The target is the bacterial small ribosomal subunit protein bS16.

Target sequence: MLRIRLSRHGRKKDPHYRVVVAEKHKAREGRFVEIVGYYNPALKPVRLKLDLDRIEHWVKQGAQPSNTVRVLINKVRQST

Starting antibody Fv, numbered sequentially along each chain: VH: EVQLVESGGGLVKPGGSLKLSCAASGFLFRYYDMSWVRQSPEKRLEWVAEVDRKTGKKYYPDTLTGRFTISRDNAKNTLYLEMTSLRSEDTAMYYCASEKMGVEYWGQGTLVTVSA VL: DIVMTQSPSSLAVSVGEKVTMSCRSSQSVTEKIFGIIYLAWFQQKPGQSPKMLIYWATALESGVPDRFTGSGSGTDFTLTISSVQAEDLAVYYCKQDKSGNTFGGGTKLEIK

A model of the two together, with the target as the first chain:
Amino acid sequence: MLRIRLSRHGRKKDPHYRVVVAEKHKAREGRFVEIVGYYNPALKPVRLKLDLDRIEHWVKQGAQPSNTVRVLINKVRQST
Amino acid sequence: EVQLVESGGGLVKPGGSLKLSCAASGFLFRYYDMSWVRQSPEKRLEWVAEVDRKTGKKYYPDTLTGRFTISRDNAKNTLYLEMTSLRSEDTAMYYCASEKMGVEYWGQGTLVTVSA
Amino acid sequence: DIVMTQSPSSLAVSVGEKVTMSCRSSQSVTEKIFGIIYLAWFQQKPGQSPKMLIYWATALESGVPDRFTGSGSGTDFTLTISSVQAEDLAVYYCKQDKSGNTFGGGTKLEIK
């Protein structure tokens, strides 16, 4: 099963994340099907960019967004 | 492993034409913006063309309008650059580049020399 | 067009020293709604193609050592190498891609 989740990229004190589509059981090893976004929550304003068209495609194919990713998707949709 | 391999460079006389190719592998080519960047003998970098992954819309710097044409073939995972009316100042290493979400990958380049 | 100006054009340092180099844009390269700064840093080692180090002003690309730091905002940007290593011998370029794509002239880093 594919998931759409955050993948940590950055230092411990400078966290930033890629939003990735990956296999549920293999997601922890950094292997992914596609990068569909970027998220840095430590900044003001929060740095956030999503490829909504690709996210919607993967959801239609059965990929499950994490709860955090669902919140980010809604945030981007409200701002566009 | 991401790979971008340029080819089609060579020696050409002023006024001539060349078509460059970039073979891509190791990523979902059709979902990346693709571009060509050149590096002069003086090591200056200049963007020369871009094609949008979603719309296929093509962008060029004003200085190159009408002489260069970018295109992509998603079925073959290949990017192209057609160059016409070549001038000596077009002598450069031409790099293929891909971009998604800020992250860029570059090829090794193909050398174009325009000389009488 | 957004003009990118890098300084210094070259410098030479010893292994272990801290290096700071500057990149200035003629206009802001920041998207305001989500704070994306369309500023990247590239490293080009002798005989190699440019390789991305940093994107969006501060984000480290995968595999880039922690000694590299990108900073700045607005029109003034800095690449810092906290403790230079011999393998850092390269030309460093900044690039903006908010409006078109424009590169700085590069900073050549030499190791004494």

All structures and binding effects here are model predictions, and experiments might show something different.

Design 1 combines heavy p.Leu28Arg, p.Arg53Ile and p.Met101Ala, and computed binding goes down. In the starting template, heavy Leu28 rests on target Val33 and Glu34, heavy Arg53 pairs with target Asp51, and heavy Met101 covers target Ile35 to Gly37, Lys49 and Asp51. No reliable pose emerges, but losing both a charge pair and a long nonpolar side chain is plausibly costly.

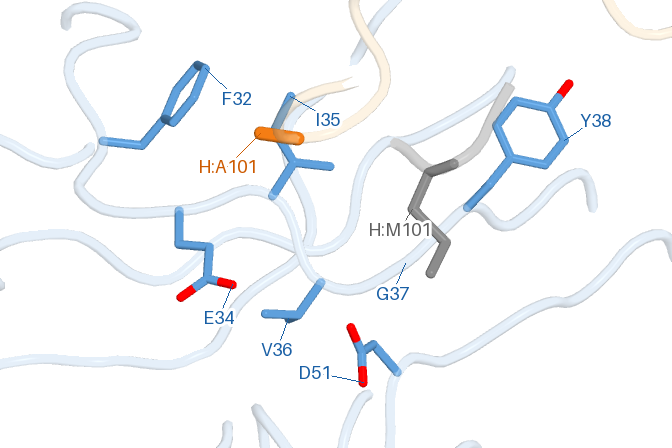
Heavy p.Met101Ala overlaid on the template pose near target Ile35 to Gly37, with the old side chain gray, the new orange and target residues blue. Dashes in these pictures mark polar contacts in a single prediction; the discussion ignores those that don't recur across predictions.

Design 2, with heavy p.Leu28Phe and light p.Ile33Leu, p.Phe34Tyr and p.Ile36Leu, is predicted to be harmful. In the template, light Phe34 lies against target Leu48, Val76 and Ser79, and light Ile36 against target Arg47. A hydroxyl may suit the largely nonpolar patch poorly, though the new pose is uncertain.

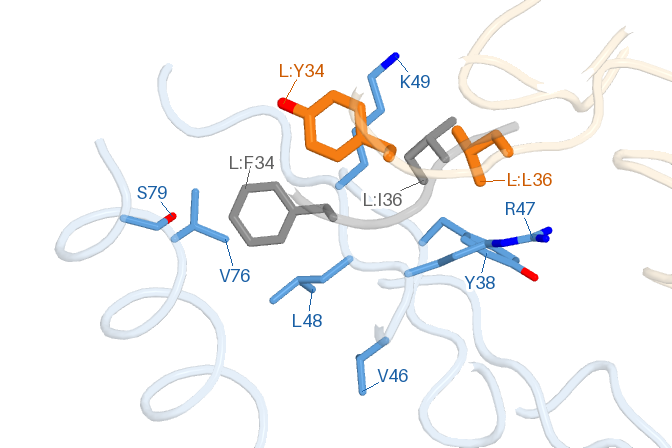
Light p.Phe34Tyr and p.Ile36Leu beside target Arg47, Leu48, Val76 and Ser79.

With heavy p.Tyr31Arg and light p.Ile37Val in design 3, computed binding goes down. Heavy Tyr31 stacks against and hydrogen-bonds to target Arg54, which an arginine might repel; light Ile37 only grazes target Arg47. The variant has no dependable pose to check this against.

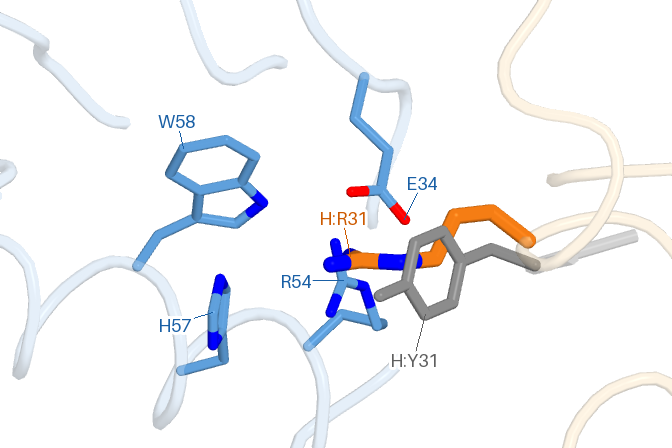
Heavy p.Tyr31Arg overlaid on the template pose near target Glu34, Arg54 and Trp58.

In design 4, light p.Gly35Pro, p.Ile37Val and p.Glu61Asp are together predicted to be harmful. The template has a backbone hydrogen bond between light Gly35 and target Arg47, and a salt bridge between light Glu61 and target Arg18. The new pose is unresolved, but proline could distort the loop and the shorter aspartate could fall out of reach.

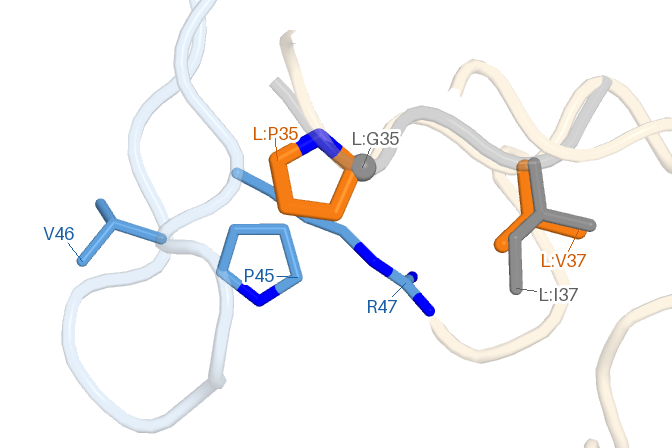
Light p.Gly35Pro and p.Ile37Val overlaid on the template pose near target Pro45 to Arg47.

Design 5 carries heavy p.Tyr31Arg and p.Arg53Ser with light p.Tyr55Arg, and computed binding goes down. The replaced residues contact target Arg54, Asp51 and Tyr38, respectively. Swapping aromatic rings for positive charges may be unfavorable on this basic protein, although the model cannot place the variant reliably.

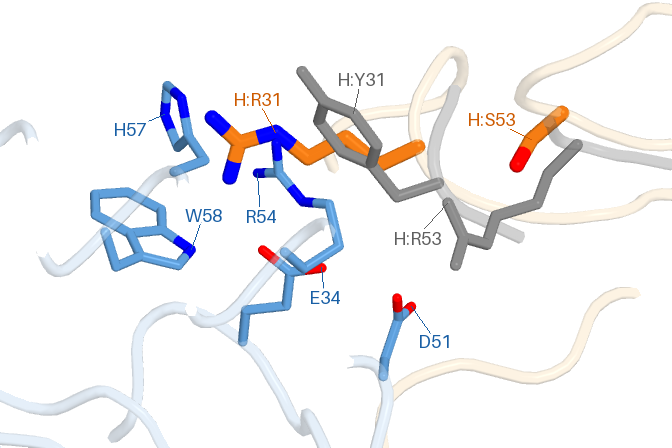
Heavy p.Tyr31Arg and p.Arg53Ser overlaid on the template pose near target Glu34, Asp51 and Arg54.

Design 6 brings heavy p.Leu28Phe and p.Lys100Asn together with light p.Ile36Met and p.Leu60Pro, and computed binding goes up sharply. Heavy Phe28 lies on target Phe32 and Val33. Heavy Asn100 trades the lysine's salt bridges with target Glu34 and Asp51 for a hydrogen bond to the target Ile35 backbone, while heavy Lys54 picks up target Asp51. Flexible light Met36 extends beyond target Arg47 to Tyr38, Leu48 and Lys49, and light Pro60 settles against target Arg11.

Heavy Tyr31 loses its hydrogen bond but gains contact with target Glu34 and Trp58, and light Trp56 and Thr58 lose their hydrogen bonds to target Arg47. Broader packing may outweigh these losses, though no single edit can be credited. This design becomes the template.

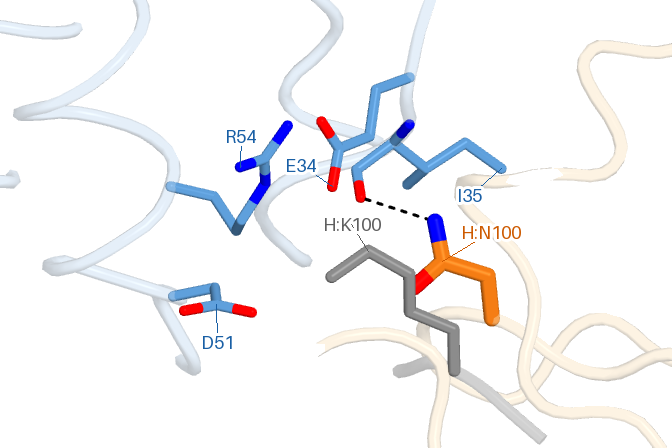
Heavy p.Lys100Asn beside target Glu34, Ile35, Asp51 and Arg54.

Design 7, heavy p.Tyr32Phe plus light p.Met36Phe, is predicted to be very harmful. Heavy Phe32 firms up a marginal contact with target Phe32, and light Phe36 keeps the methionine's partners. However, light Phe34 loses target Leu48 and Val76, and heavy Met101 loses target Asp51. The rigid ring at light 36 may crowd its neighbors.

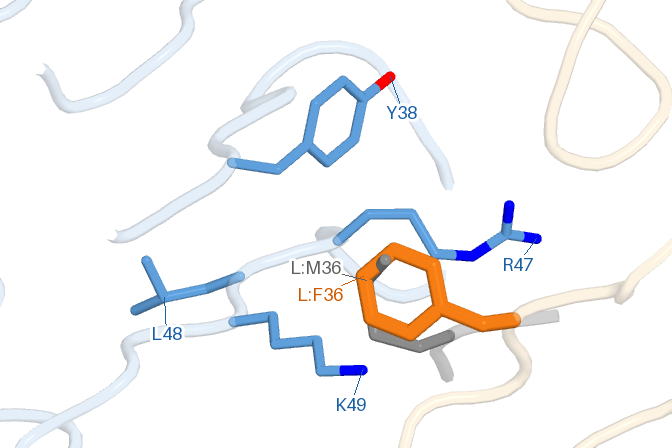
Light p.Met36Phe beside target Tyr38 and Arg47 to Lys49.

For design 8, heavy p.Tyr31Phe and p.Val103Gly, computed binding goes down steeply. In the template, heavy Tyr31 spans target Val33, Glu34, Arg54 and Trp58, and heavy Val103 touches target Ile35. With no trustworthy pose, the lost hydroxyl cannot be separated from the lost valine packing.

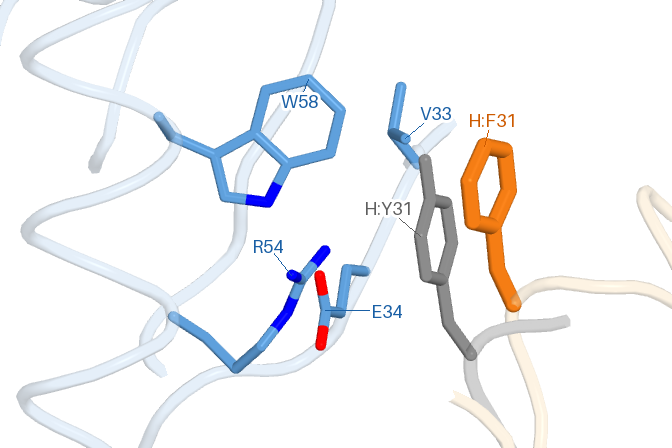
Heavy p.Tyr31Phe overlaid on the template pose near target Val33, Glu34, Arg54 and Trp58.

The edits in design 9, heavy p.Tyr32Gln and light p.Tyr55His, are predicted to be helpful. Heavy Gln32 makes no stable contact. Light His55 only brushes target His16 and Arg18, giving up the tyrosine's hydrogen bonds to both and its packing on target Tyr38. Heavy Asn100 gains packing against target Ile35, but heavy Arg53 approaches the like-charged target Arg54. These contacts do not explain the gain. Both edits enter the template.

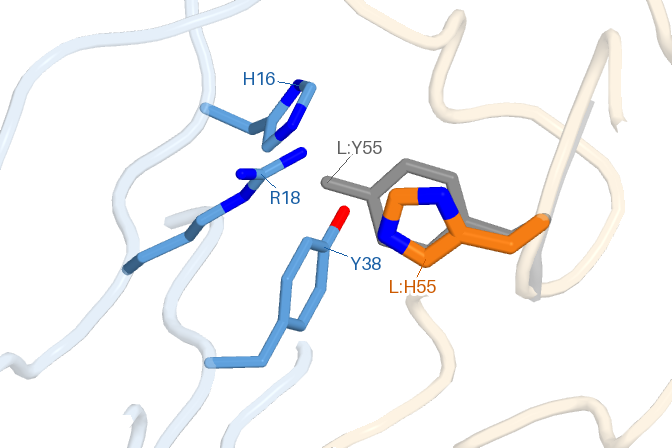
Light p.Tyr55His beside target His16, Arg18 and Tyr38.

Design 10 pairs heavy p.Tyr31Ile with light p.Gly35Pro, and computed binding goes far down. No reliable pose is found. Branched isoleucine may not span target Arg54 and Trp58 as the ring does, and proline again risks the backbone bond to target Arg47.

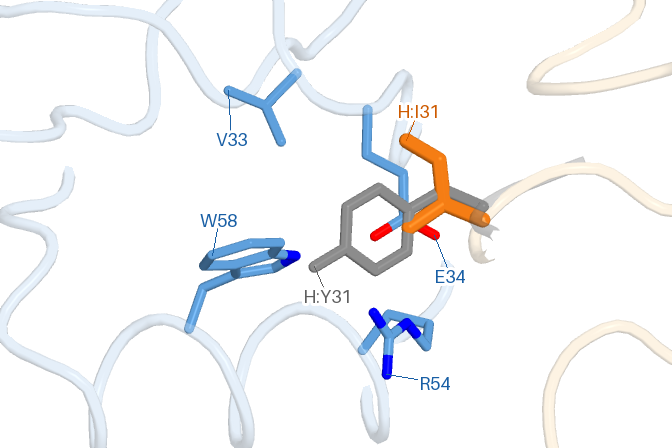
Heavy p.Tyr31Ile overlaid on the template pose near target Val33, Glu34, Arg54 and Trp58.

In design 11, heavy p.Tyr31His and p.Asn100Val with light p.Phe34Tyr and p.Trp56Phe are predicted to be strongly harmful. Valine lacks the amide through which heavy Asn100 can bond to target Ile35, and phenylalanine offers target Tyr38 less surface than light Trp56 does. Two other contacting rings also change and the pose is uncertain, so the cause remains open.

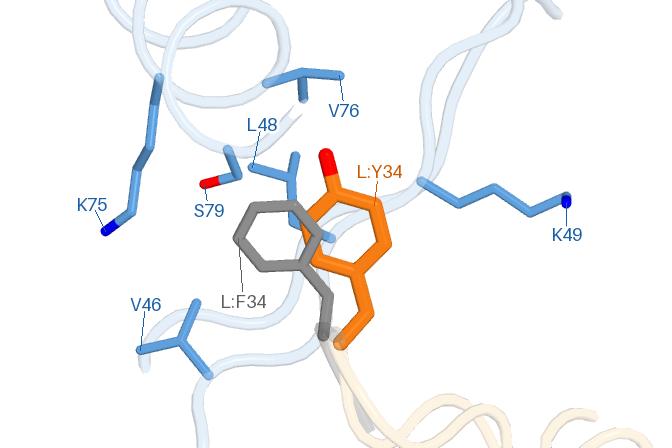
Light p.Phe34Tyr overlaid on the template pose near target Leu48, Lys75, Val76 and Ser79.

Computed binding for design 12, heavy p.Tyr31Asn and p.Asn100Leu, goes down greatly. The variant cannot be placed with confidence. It presumably gives up both the ring against target Trp58 and the hydrogen bond to target Ile35.

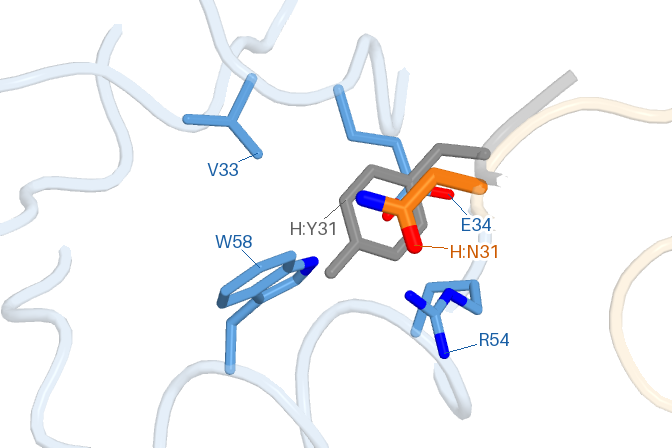
Heavy p.Tyr31Asn overlaid on the template pose near target Val33, Glu34, Arg54 and Trp58.

Design 13 makes light p.Gly35Phe, p.His55Phe and p.Pro60Leu, which are predicted to be harmful. Light Phe35 lies on target Pro45 and Arg47 without the glycine's backbone bond, light Phe55 meets target His16 and Tyr38, and light Leu60 still touches target Arg11. Light Pro65 loses its backbone bond to that arginine. The added nonpolar contact apparently does not repay the lost hydrogen bonds.

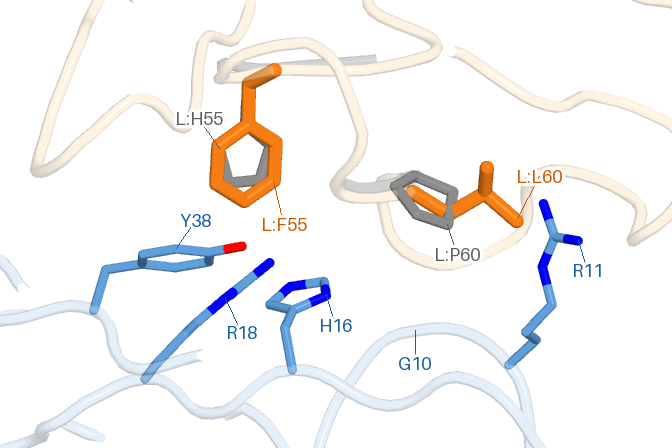
Light p.Pro60Leu and p.His55Phe beside target Arg11, His16, Arg18 and Tyr38.

With heavy p.Tyr31Ser and light p.Ile33Gly, p.Phe34Leu and p.Pro60Val in design 14, computed binding goes down sharply. The template rings against target Trp58 and Val76 both give way to smaller side chains, and the residues beside target Ser79 and Arg11 change too. Lost packing is a likely cause, but the pose is unreliable.

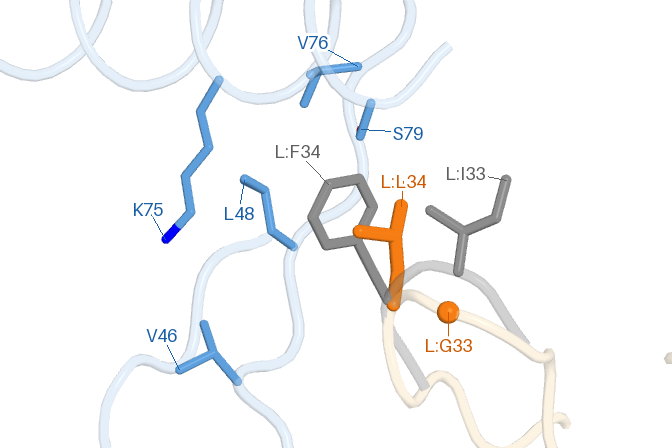
Light p.Phe34Leu and p.Ile33Gly beside target Leu48, Lys75, Val76 and Ser79.

Design 15, with heavy p.Glu99Ser and light p.Val29Ile and p.His55Tyr, is predicted to be helpful. Restored light Tyr55 hydrogen-bonds to target His16 and Arg18 and lies against target His16 and Tyr38, while heavy Val103 gains target Arg18. The other two positions have no stable target contact before or after, though they could shape their loops. Since the tyrosine returns, the gain in design 9 may have come from heavy Gln32, but this is not isolated. All three edits are kept.

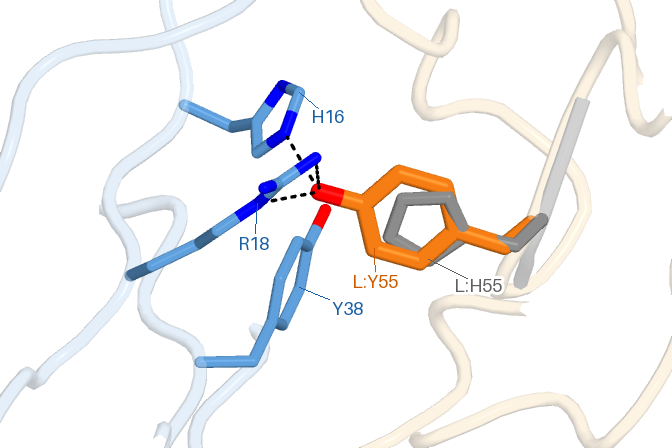
Light p.His55Tyr beside target His16, Arg18 and Tyr38.

Design 15 is the best overall, with computed binding far above the start and a confidently modelled interface. It retains heavy p.Leu28Phe, p.Tyr32Gln, p.Glu99Ser and p.Lys100Asn, and light p.Val29Ile, p.Ile36Met and p.Leu60Pro.

Final sequence: VH: EVQLVESGGGLVKPGGSLKLSCAASGFFFRYQDMSWVRQSPEKRLEWVAEVDRKTGKKYYPDTLTGRFTISRDNAKNTLYLEMTSLRSEDTAMYYCASSNMGVEYWGQGTLVTVSA VL: DIVMTQSPSSLAVSVGEKVTMSCRSSQSITEKIFGMIYLAWFQQKPGQSPKMLIYWATAPESGVPDRFTGSGSGTDFTLTISSVQAEDLAVYYCKQDKSGNTFGGGTKLEIK

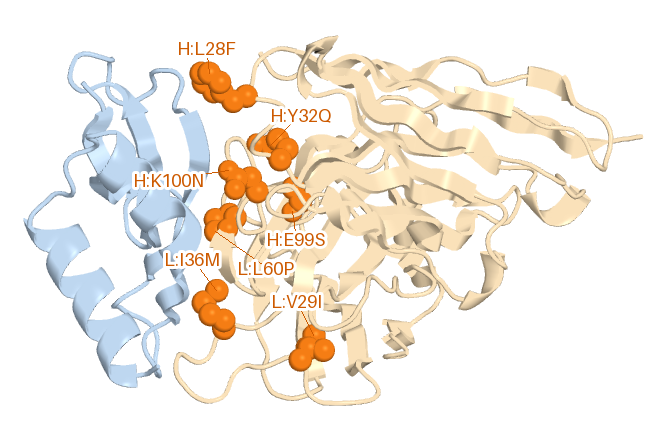
The final complex, with the target pale blue, the binder pale orange and side chains that differ from the start as orange spheres.

For this target, the predictions favor broad packing on the exposed strands, supported by well-placed polar bonds. On the heavy chain, this means aromatic Phe28 and Tyr31 over target Phe32 to Glu34, with the tyrosine reaching target Arg54 and Trp58. It also means a small amide at 100 for the target Ile35 backbone, nonpolar Met101 and Val103 alongside, and basic residues at 53 and 54 for target Asp51.

On the light chain, they favor Phe34 against target Leu48 and Val76, Gly35 for its backbone bond to target Arg47, and flexible Met36 with broad Trp56 over target Tyr38 and Lys49. Light Tyr55 and Glu61 serve the target His16 and Arg18 patch, while light Pro60, Asp66 and the nearby backbone hold target Arg11.

Although these edits were only tried in combination, the predictions argue against replacing heavy Tyr31 or light Phe34 or Gly35, putting a rigid ring at light 36, or making heavy 100 nonpolar.